A nanobody against an Acidobacteriota mRNA interferase

The binder covers a patch of loops and short stretches of strand on an mRNA interferase from Acidobacteriota. This surface mixes exposed backbone with nonpolar side chains and a few charged ones. All structures and outcomes here are computed predictions, and none comes from an assay.

Target sequence: MATLVGGPPPPPQPWRGEIWFVPFPSDPPGKFERPVVVISPDTRNQHPRADTVLVVPLSTTVRSSPTHITMKPGETGLDYVCDIQAESITTIRKETLRRPRTATRRLGEAQIREIARCVVKALGFLPDGL

Starting nanobody: EVQLVESGGGLVQPGGSLRLSCAASGGTSGNYQMGWFRQAPGKEREFVAAIVWTSGTTAYADSVKGRFTISADNSKNTAYLQMNSLKPEDTAVYYCAKLQDFRPWDWGQGTLVTVSS

Predicted starting complex, target first:
């Protein structure tokens, strides 16, 4: 190992709407990595010199909120109920993204727009015209 | 260790009803989901229904929506699946499952439901 040469592997370059796993910053140490939806534009996500993305986390707690979107099993590629918590939008370093054990699922345009509306609500604005 | 005990399976005619029960014991308390999955011979296990314990939020597979109802009794740590208007394609081994956080599901041993024509 001491004789290894070269830099670290390149970070993942996700696509908008993909579900990835990360150690989420607000979670206690030792908690399972949590799924997140990548919501930043692909011009950032796919850029080789951009090292961060914007994400919203999923939660299995599933609590009613104007800024949450409840997802049925299968809709995220995960086999359980979860909420997308738009108010918890967060910057994550690409290097911390981990692929799901199953194939990476990608949310559609309509779902991404709904997440964006919920982010606007979380900022205290009406999401008219989004 | 978490233990899940299913009961209520059996043989029923098409159009009939059954109620499955799943009593959970052991493990840690807190927020979790209880669910039912099923596996017919030669097929992969498929989701049937789930309930989020603390909020009561439910979800159903499209194939059972309107016919099956999941519910919970917090005082008994028990989830129920009421299955109405049963069809031969509902024949399967039904597994109770418990999910905490994003960990893999804990599974029961399964109970056979047979809907014979």
């Amino acid at each position: 190992m001491a004789t290894l040469v070269g830099g670290p592997p390149p970070p993942p370059q996700p696509w908008r709407g993909e579900i990835w796993f990360v150690p989420f910053p607000s979670d206690p140490p030792g908690k399972f990595e949590r799924p997140v939806v990548v919501i930043s534009p692909d011009t950032r996500n796919q850029h080789p010199r951009a090292d961060t993305v914007l994400v919203v986390p999923l939660s299995t707690t599933v609590r009613s909120s104007p800024t949450h979107i409840t997802m049925k099993p299968g809709e995220t590629g995960l086999d359980y109920v979860c909420d997308i918590q738009a108010e918890s939008i967060t910057t994550i370093r690409k290097e911390t993204l981990r692929r799901p054990r199953t194939a990476t699922r990608r949310l559609g345009e309509a779902q991404i727009r709904e997440i964006a509306r919920c982010v606007v609500k979380a900022l205290g604005f009406l999401p008219d015209g989004l | 260790e978490v233990q899940l005990v299913e009961s209520g399976g059996g043989l029923v005619q098409p159009g009939g009803s059954l109620r499955l029960s799943c009593a959970a014991s052991g493990g840690t308390s807190g927020n979790y989901q209880m669910g039912w999955f099923r596996q017919a011979p030669g097929k992969e296990r498929e989701f049937v229904a789930a309930i989020v314990w603390t909020s009561g939020t439910t979800a159903y597979a499209d194939s059972v929506k309107g016919r099956f109802t999941i519910s919970a009794d917090n005082s008994k740590n028990t989830a129920y699946l009421q299955m109405n208007s049963l069809k031969p394609e509902d024949t399967a081994v039904y597994y109770c499952a418990k999910l905490q956080d994003f960990r893999p599901w804990d599974w029961g041993q399964g109970t056979l439901v047979t809907v014979s024509s």

Residues are numbered sequentially along each chain, without an antibody numbering scheme. At the start, the binder's CDR1 meets target T60, T61 and V81, and CDR2 meets V62 and V81. CDR3 reaches from target F32 and P35 across to D79 and Y80, while the framework lies against P73. Each mutant is made from the best design so far, called the template, and compared with it.

Mutant 1. The edits are N to D at position 31, A to I at position 50 and R to Y at position 103. Binder N31 hydrogen-bonds to the backbone of target T61, A50 grazes V81, and R103 rests on F32. With these edits, the binder is predicted to bind more readily, and this becomes the template. I50 packs against target P73 and V81, D31 loses the hydrogen bond, and Y103 stays on F32. Binder F37 also reaches target D79, and binder K65 no longer sits near the like-charged K72. Better nonpolar filling at 50 is a plausible cause, but this mutant cannot separate the edits.

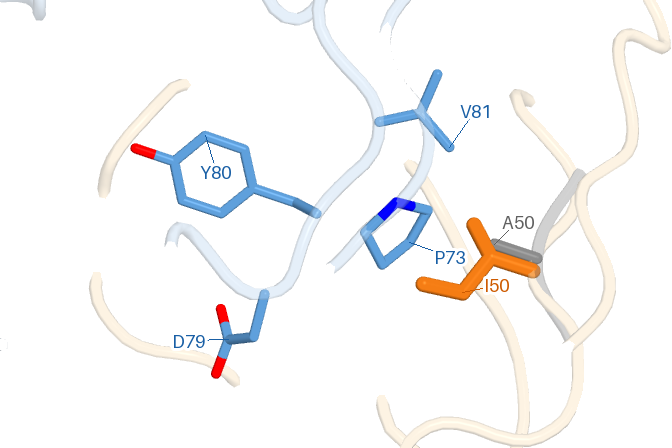
A to I at binder position 50, with the old side chain gray, the new one orange, and target P73, D79, Y80 and V81 blue. These views use one predicted model apiece and draw its polar contacts as dashes; the text goes by what most predictions agree on, which may be fewer bonds.

Mutant 2. The edit is F to K at position 102, in CDR3, where the ring lies against target R34, P35, S59, T60 and Y80. It leaves the binder much weaker in the prediction, with no reliable placement on the target. Lysine probably cannot replace the ring's broad nonpolar face, and it brings a positive charge near R34.

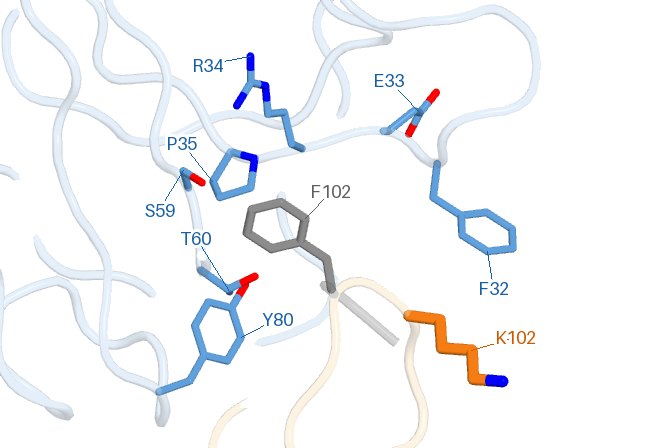
F to K at position 102, overlaid on the template's pose, near target R34, P35, T60 and Y80.

Mutant 3. The edit is Y to I at position 103, where the CDR3 tyrosine leans on target F32. When it is applied, binding should weaken sharply, and no dependable complex emerges. Isoleucine branches close to the backbone, unlike tyrosine or the original arginine, and may distort the loop.

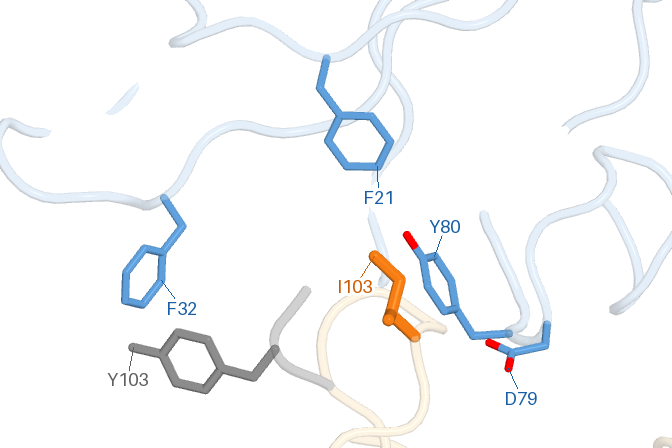
Y to I at position 103, overlaid on the template's pose, near target F21, F32, D79 and Y80.

Mutant 4. The edit is W to Y at position 105. This CDR3 tryptophan hydrogen-bonds to target D79 and packs against D79 and Y80. Carrying tyrosine, the binder is predicted to bind far less readily, and its position becomes uncertain. Tyrosine can also donate a hydrogen bond, but its smaller ring probably cannot reproduce both the packing and the donor's placement.

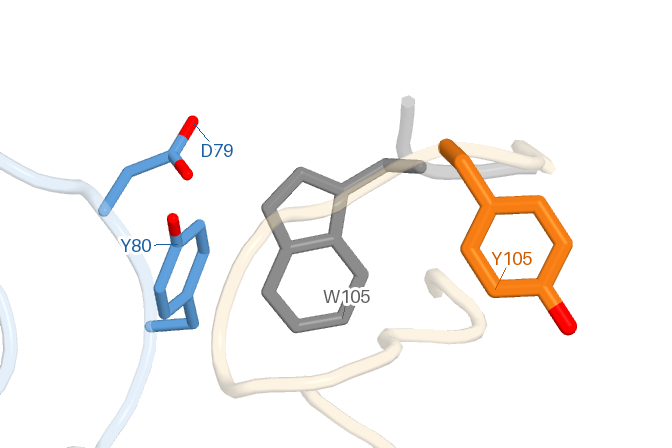
W to Y at position 105, overlaid on the template's pose, beside target D79 and Y80.

Mutant 5. The edit is V to Q at position 52, a CDR2 residue touching target V62 and V81. It leaves a much weaker predicted binder that settles into no clear pose. A longer, polar side chain likely suits the space between two valines poorly, since they offer its amide no partner.

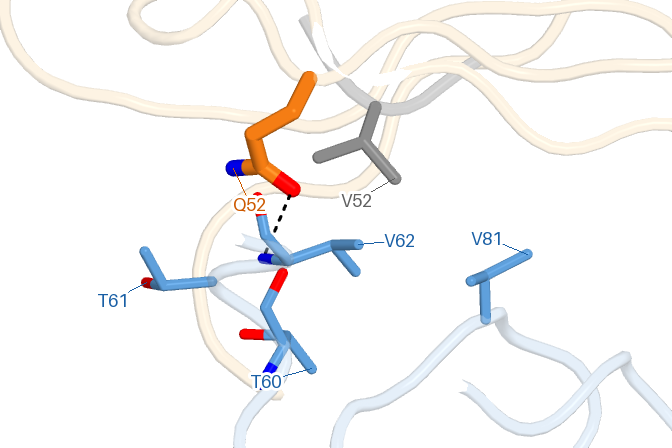
V to Q at position 52, with target T60, T61, V62 and V81.

Mutant 6. The edit is A to G at position 59, where the CDR2 alanine just brushes target K72, P73 and V81. When it is applied, binding should weaken. G59 makes no lasting contact, and binder I50 shifts from target V81 to Y80. Binder T57 leaves target V62, and a salt bridge between binder D62 and target K72 is lost. The methyl group may help seat its neighbors, or glycine may loosen the backbone.

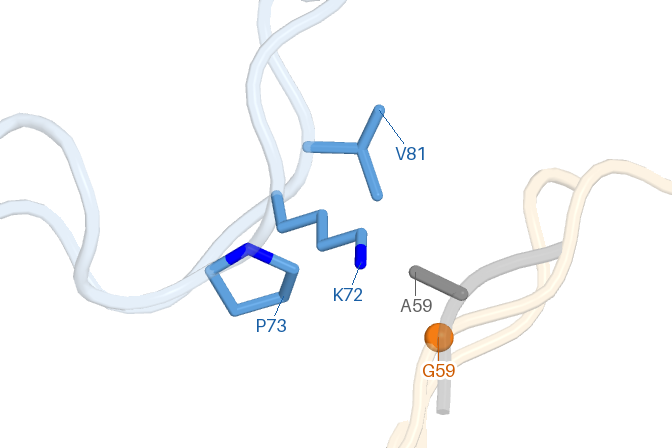
A to G at position 59, with target K72, P73 and V81.

Mutant 7. The edit is A to L at position 59, replacing the same lightly touching alanine. With leucine, the binder is predicted to bind far less readily. L59 packs against target K72 and V81, but binder F37, I50 and V52 lose their contacts with D79, P73 and V81, respectively. Binder K65 also comes near K72 again. Leucine seems to wedge the surfaces apart, so a local gain in contact costs packing elsewhere.

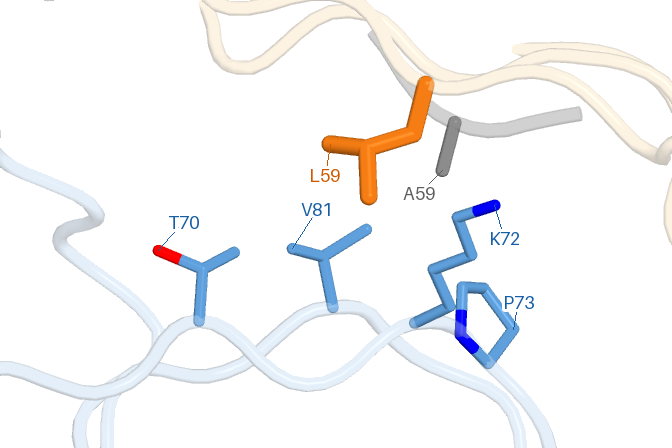
A to L at position 59, with target T70, K72, P73 and V81.

Mutant 8. The edit is Y to R at position 103, restoring the starting residue where tyrosine touches target F32. It leaves a stronger predicted binder, which becomes the template and retains D31 and I50. R103 has no persistent target contact, while binder L99 gains packing on T60. These contacts do not clearly explain the gain. Arginine may suit the loop's shape or solvent exposure better than tyrosine or isoleucine.

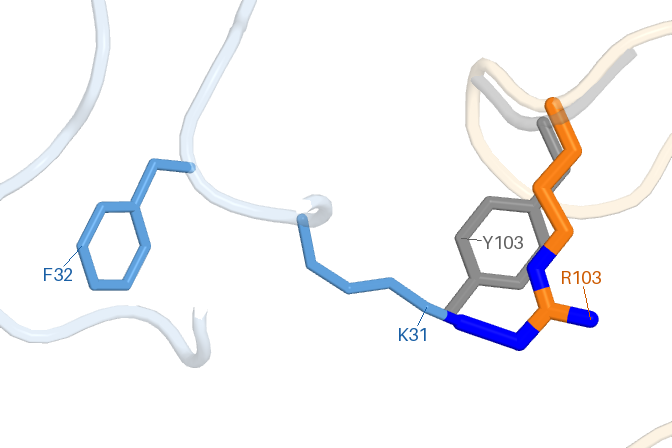
Y to R at position 103, with target K31 and F32.

Mutant 9. The edit is Q to I at position 33. This CDR1 glutamine hydrogen-bonds to the backbone of target T60 and V81 and packs against V81. When isoleucine replaces it, binding should weaken greatly, and no trustworthy pose remains. Isoleucine's side chain cannot form those bonds, so it would probably cover polar backbone groups without satisfying them.

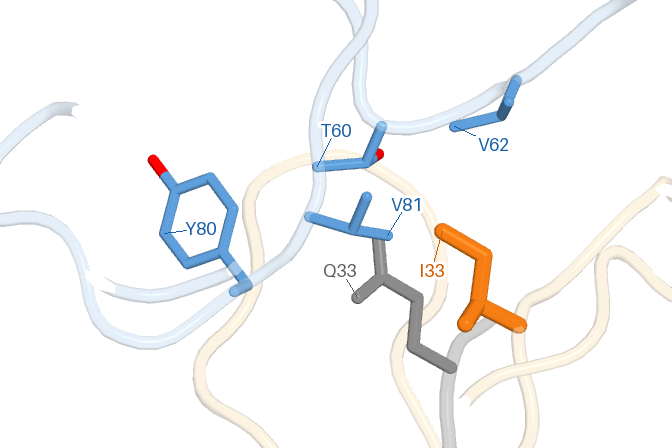
Q to I at position 33, with target T60, V62, Y80 and V81.

Mutant 10. The edit is W to F at position 105, again replacing the tryptophan that bonds to target D79 and lies against Y80. With phenylalanine, the binder is expected to bind far less readily and has no well-defined placement. Both smaller rings fare badly, with or without a donor group, which suggests that tryptophan's particular size and shape matter.

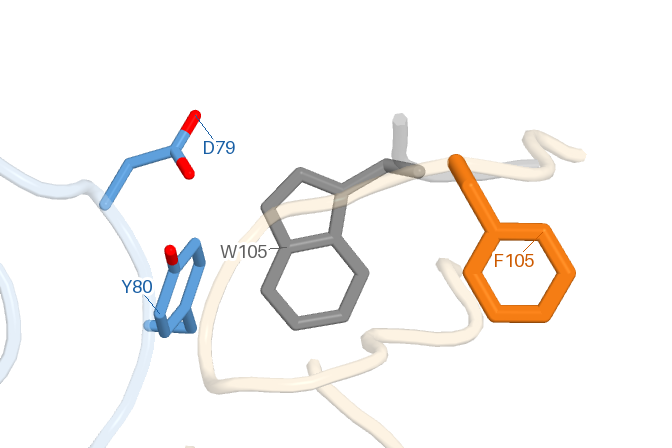
W to F at position 105, overlaid on the template's pose, beside target D79 and Y80.

Mutant 11. The edits are S to L at position 55, L to I at position 99 and R to Y at position 103. Binder S55 skims target V62, L99 packs on T60 and Y80, and R103 has no steady partner. Together they leave a far weaker predicted binder with an unresolved pose. Tyrosine at 103 is already known to cost something, though it allowed a defined complex earlier. Bulk at 55 or branching at 99 may add to the loss, but neither is tested alone.

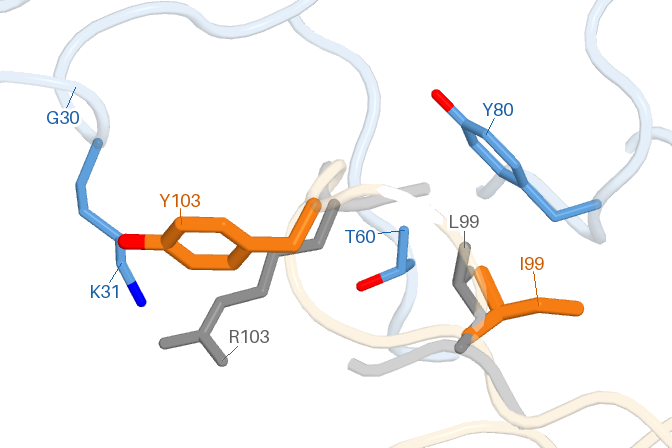
R to Y at position 103 and L to I at position 99, overlaid on the template's pose, near target G30, K31, T60 and Y80.

Mutant 12. The edit is I to F at position 50, where the CDR2 isoleucine sits against target P73 and V81. When it is applied, binding should fall steeply, and no convincing complex forms. A space that accepts alanine or isoleucine is probably too tight for a rigid aromatic ring.

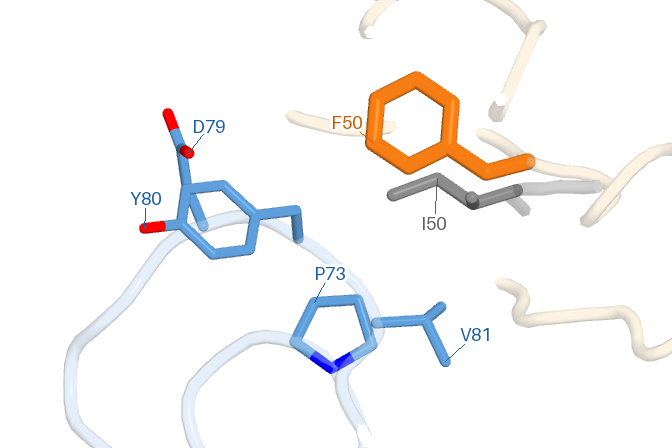
I to F at position 50, with target P73, D79, Y80 and V81.

Mutant 13. The edits are V to L at position 52, T to I at position 57 and F to I at position 102. Binder V52 touches target V62 and V81, T57 touches V62, and F102 lies against P35, S59, T60 and Y80. With all three, the binder is predicted to bind much less readily and cannot be placed with confidence. Each new residue is nonpolar, so hydrophobicity alone seems insufficient. Losing the ring or crowding target V62 could be responsible.

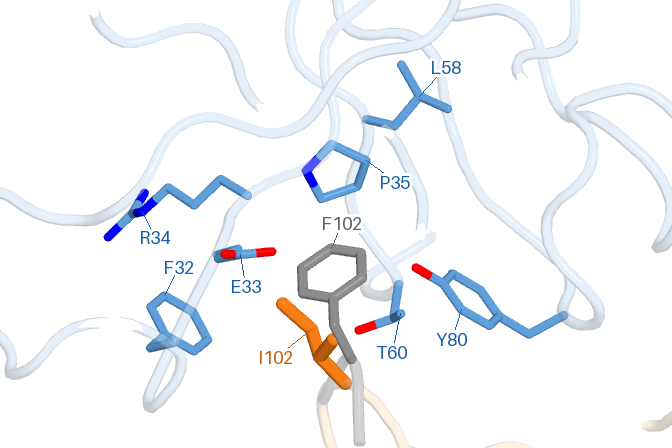
F to I at position 102, with target F32, R34, P35, L58, T60 and Y80.

Mutant 14. The edit is L to G at position 99, where the CDR3 leucine packs against target T60 and Y80. It leaves a stronger predicted binder and is carried forward in the template. G99 only grazes Y80, but binder Q33 now packs on that tyrosine and binder Q100 forms a backbone hydrogen bond to it. Binder S55 bonds to the backbone of target V62, although I50 loses P73. Removing the side chain apparently lets the loop settle closer around Y80.

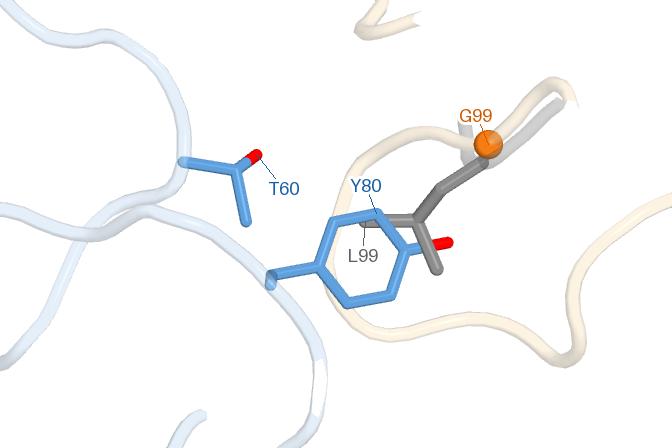
L to G at position 99, with target T60 and Y80.

Mutant 15. The edit is D to W at position 101, a CDR3 residue whose backbone hydrogen-bonds to target T60. When it is applied, binding should weaken drastically, and the pose becomes unreliable. Tryptophan could in principle make the same backbone bond, so its bulk, or the loss of aspartate's charge, probably disturbs the loop.

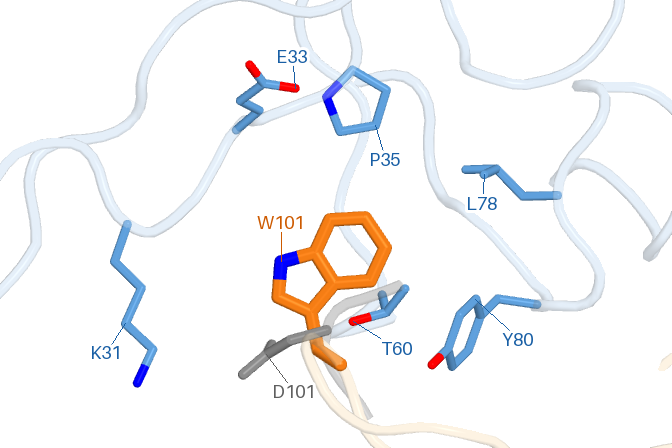
D to W at position 101, with target K31, E33, P35, T60, L78 and Y80.

Mutant 16. The edit is D to N at position 31, restoring the original CDR1 residue where aspartate rests on target T61. With asparagine, the binder is predicted to bind about as before, and the template keeps D31. N31 also packs on T61. Binder K65 moves near target K72 and binder W105 loses its bond to the D79 backbone, with little net effect. Charge at 31 appears to matter little.

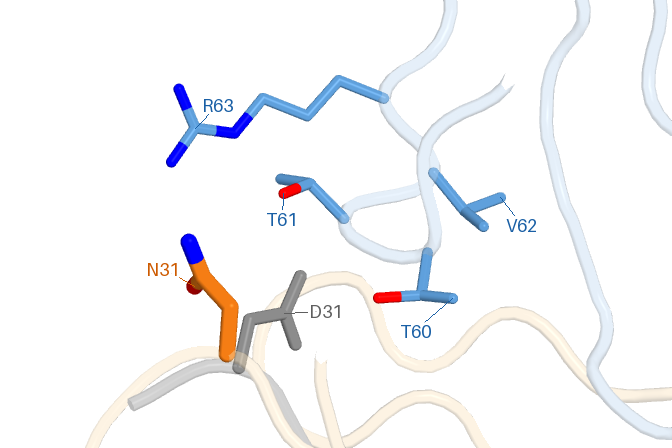
D to N at position 31, with target T60, T61, V62 and R63.

The best design overall is mutant 14, which has a confidently modelled interface and is predicted to bind far better than the starting nanobody. It differs from the start by N to D at position 31, A to I at position 50 and L to G at position 99.

Final sequence: EVQLVESGGGLVQPGGSLRLSCAASGGTSGDYQMGWFRQAPGKEREFVAIIVWTSGTTAYADSVKGRFTISADNSKNTAYLQMNSLKPEDTAVYYCAKGQDFRPWDWGQGTLVTVSS

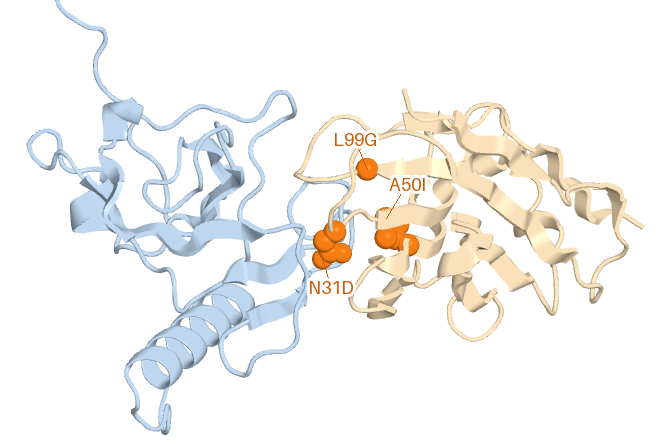
The final complex, with the target pale blue, the binder pale orange and the side chains that differ from the start as orange spheres.

The predictions favor a binder that closely surrounds target Y80 and V81 while bonding to the nearby backbone. In CDR3, they favor phenylalanine at 102, spanning target P35, L58, S59, T60, L78, Y80 and C82, and tryptophan at 105 against D79 and Y80. Glycine at 99 appears to give this loop room, and aspartate at 101 and arginine at 103 are preferred although their hydrogen bonds to the target use the backbone. In CDR1, position 33 favors glutamine, whose amide pairs with the backbone of target T60 and V81, while 31 accepts aspartate or asparagine.

Along target K72, V81 and V62, the predictions favor closely sized nonpolar residues: isoleucine at 50, valine at 52 and alanine at 59. Binder F37 and F47 add packing on target D79 and P73, and binder D62 pairs with K72. The changes to avoid are a smaller ring at 105, a positive charge at 102, a nonpolar replacement at 33, a long polar residue at 52, isoleucine at 103, glycine at 59, and extra bulk at 50, 59 or 101.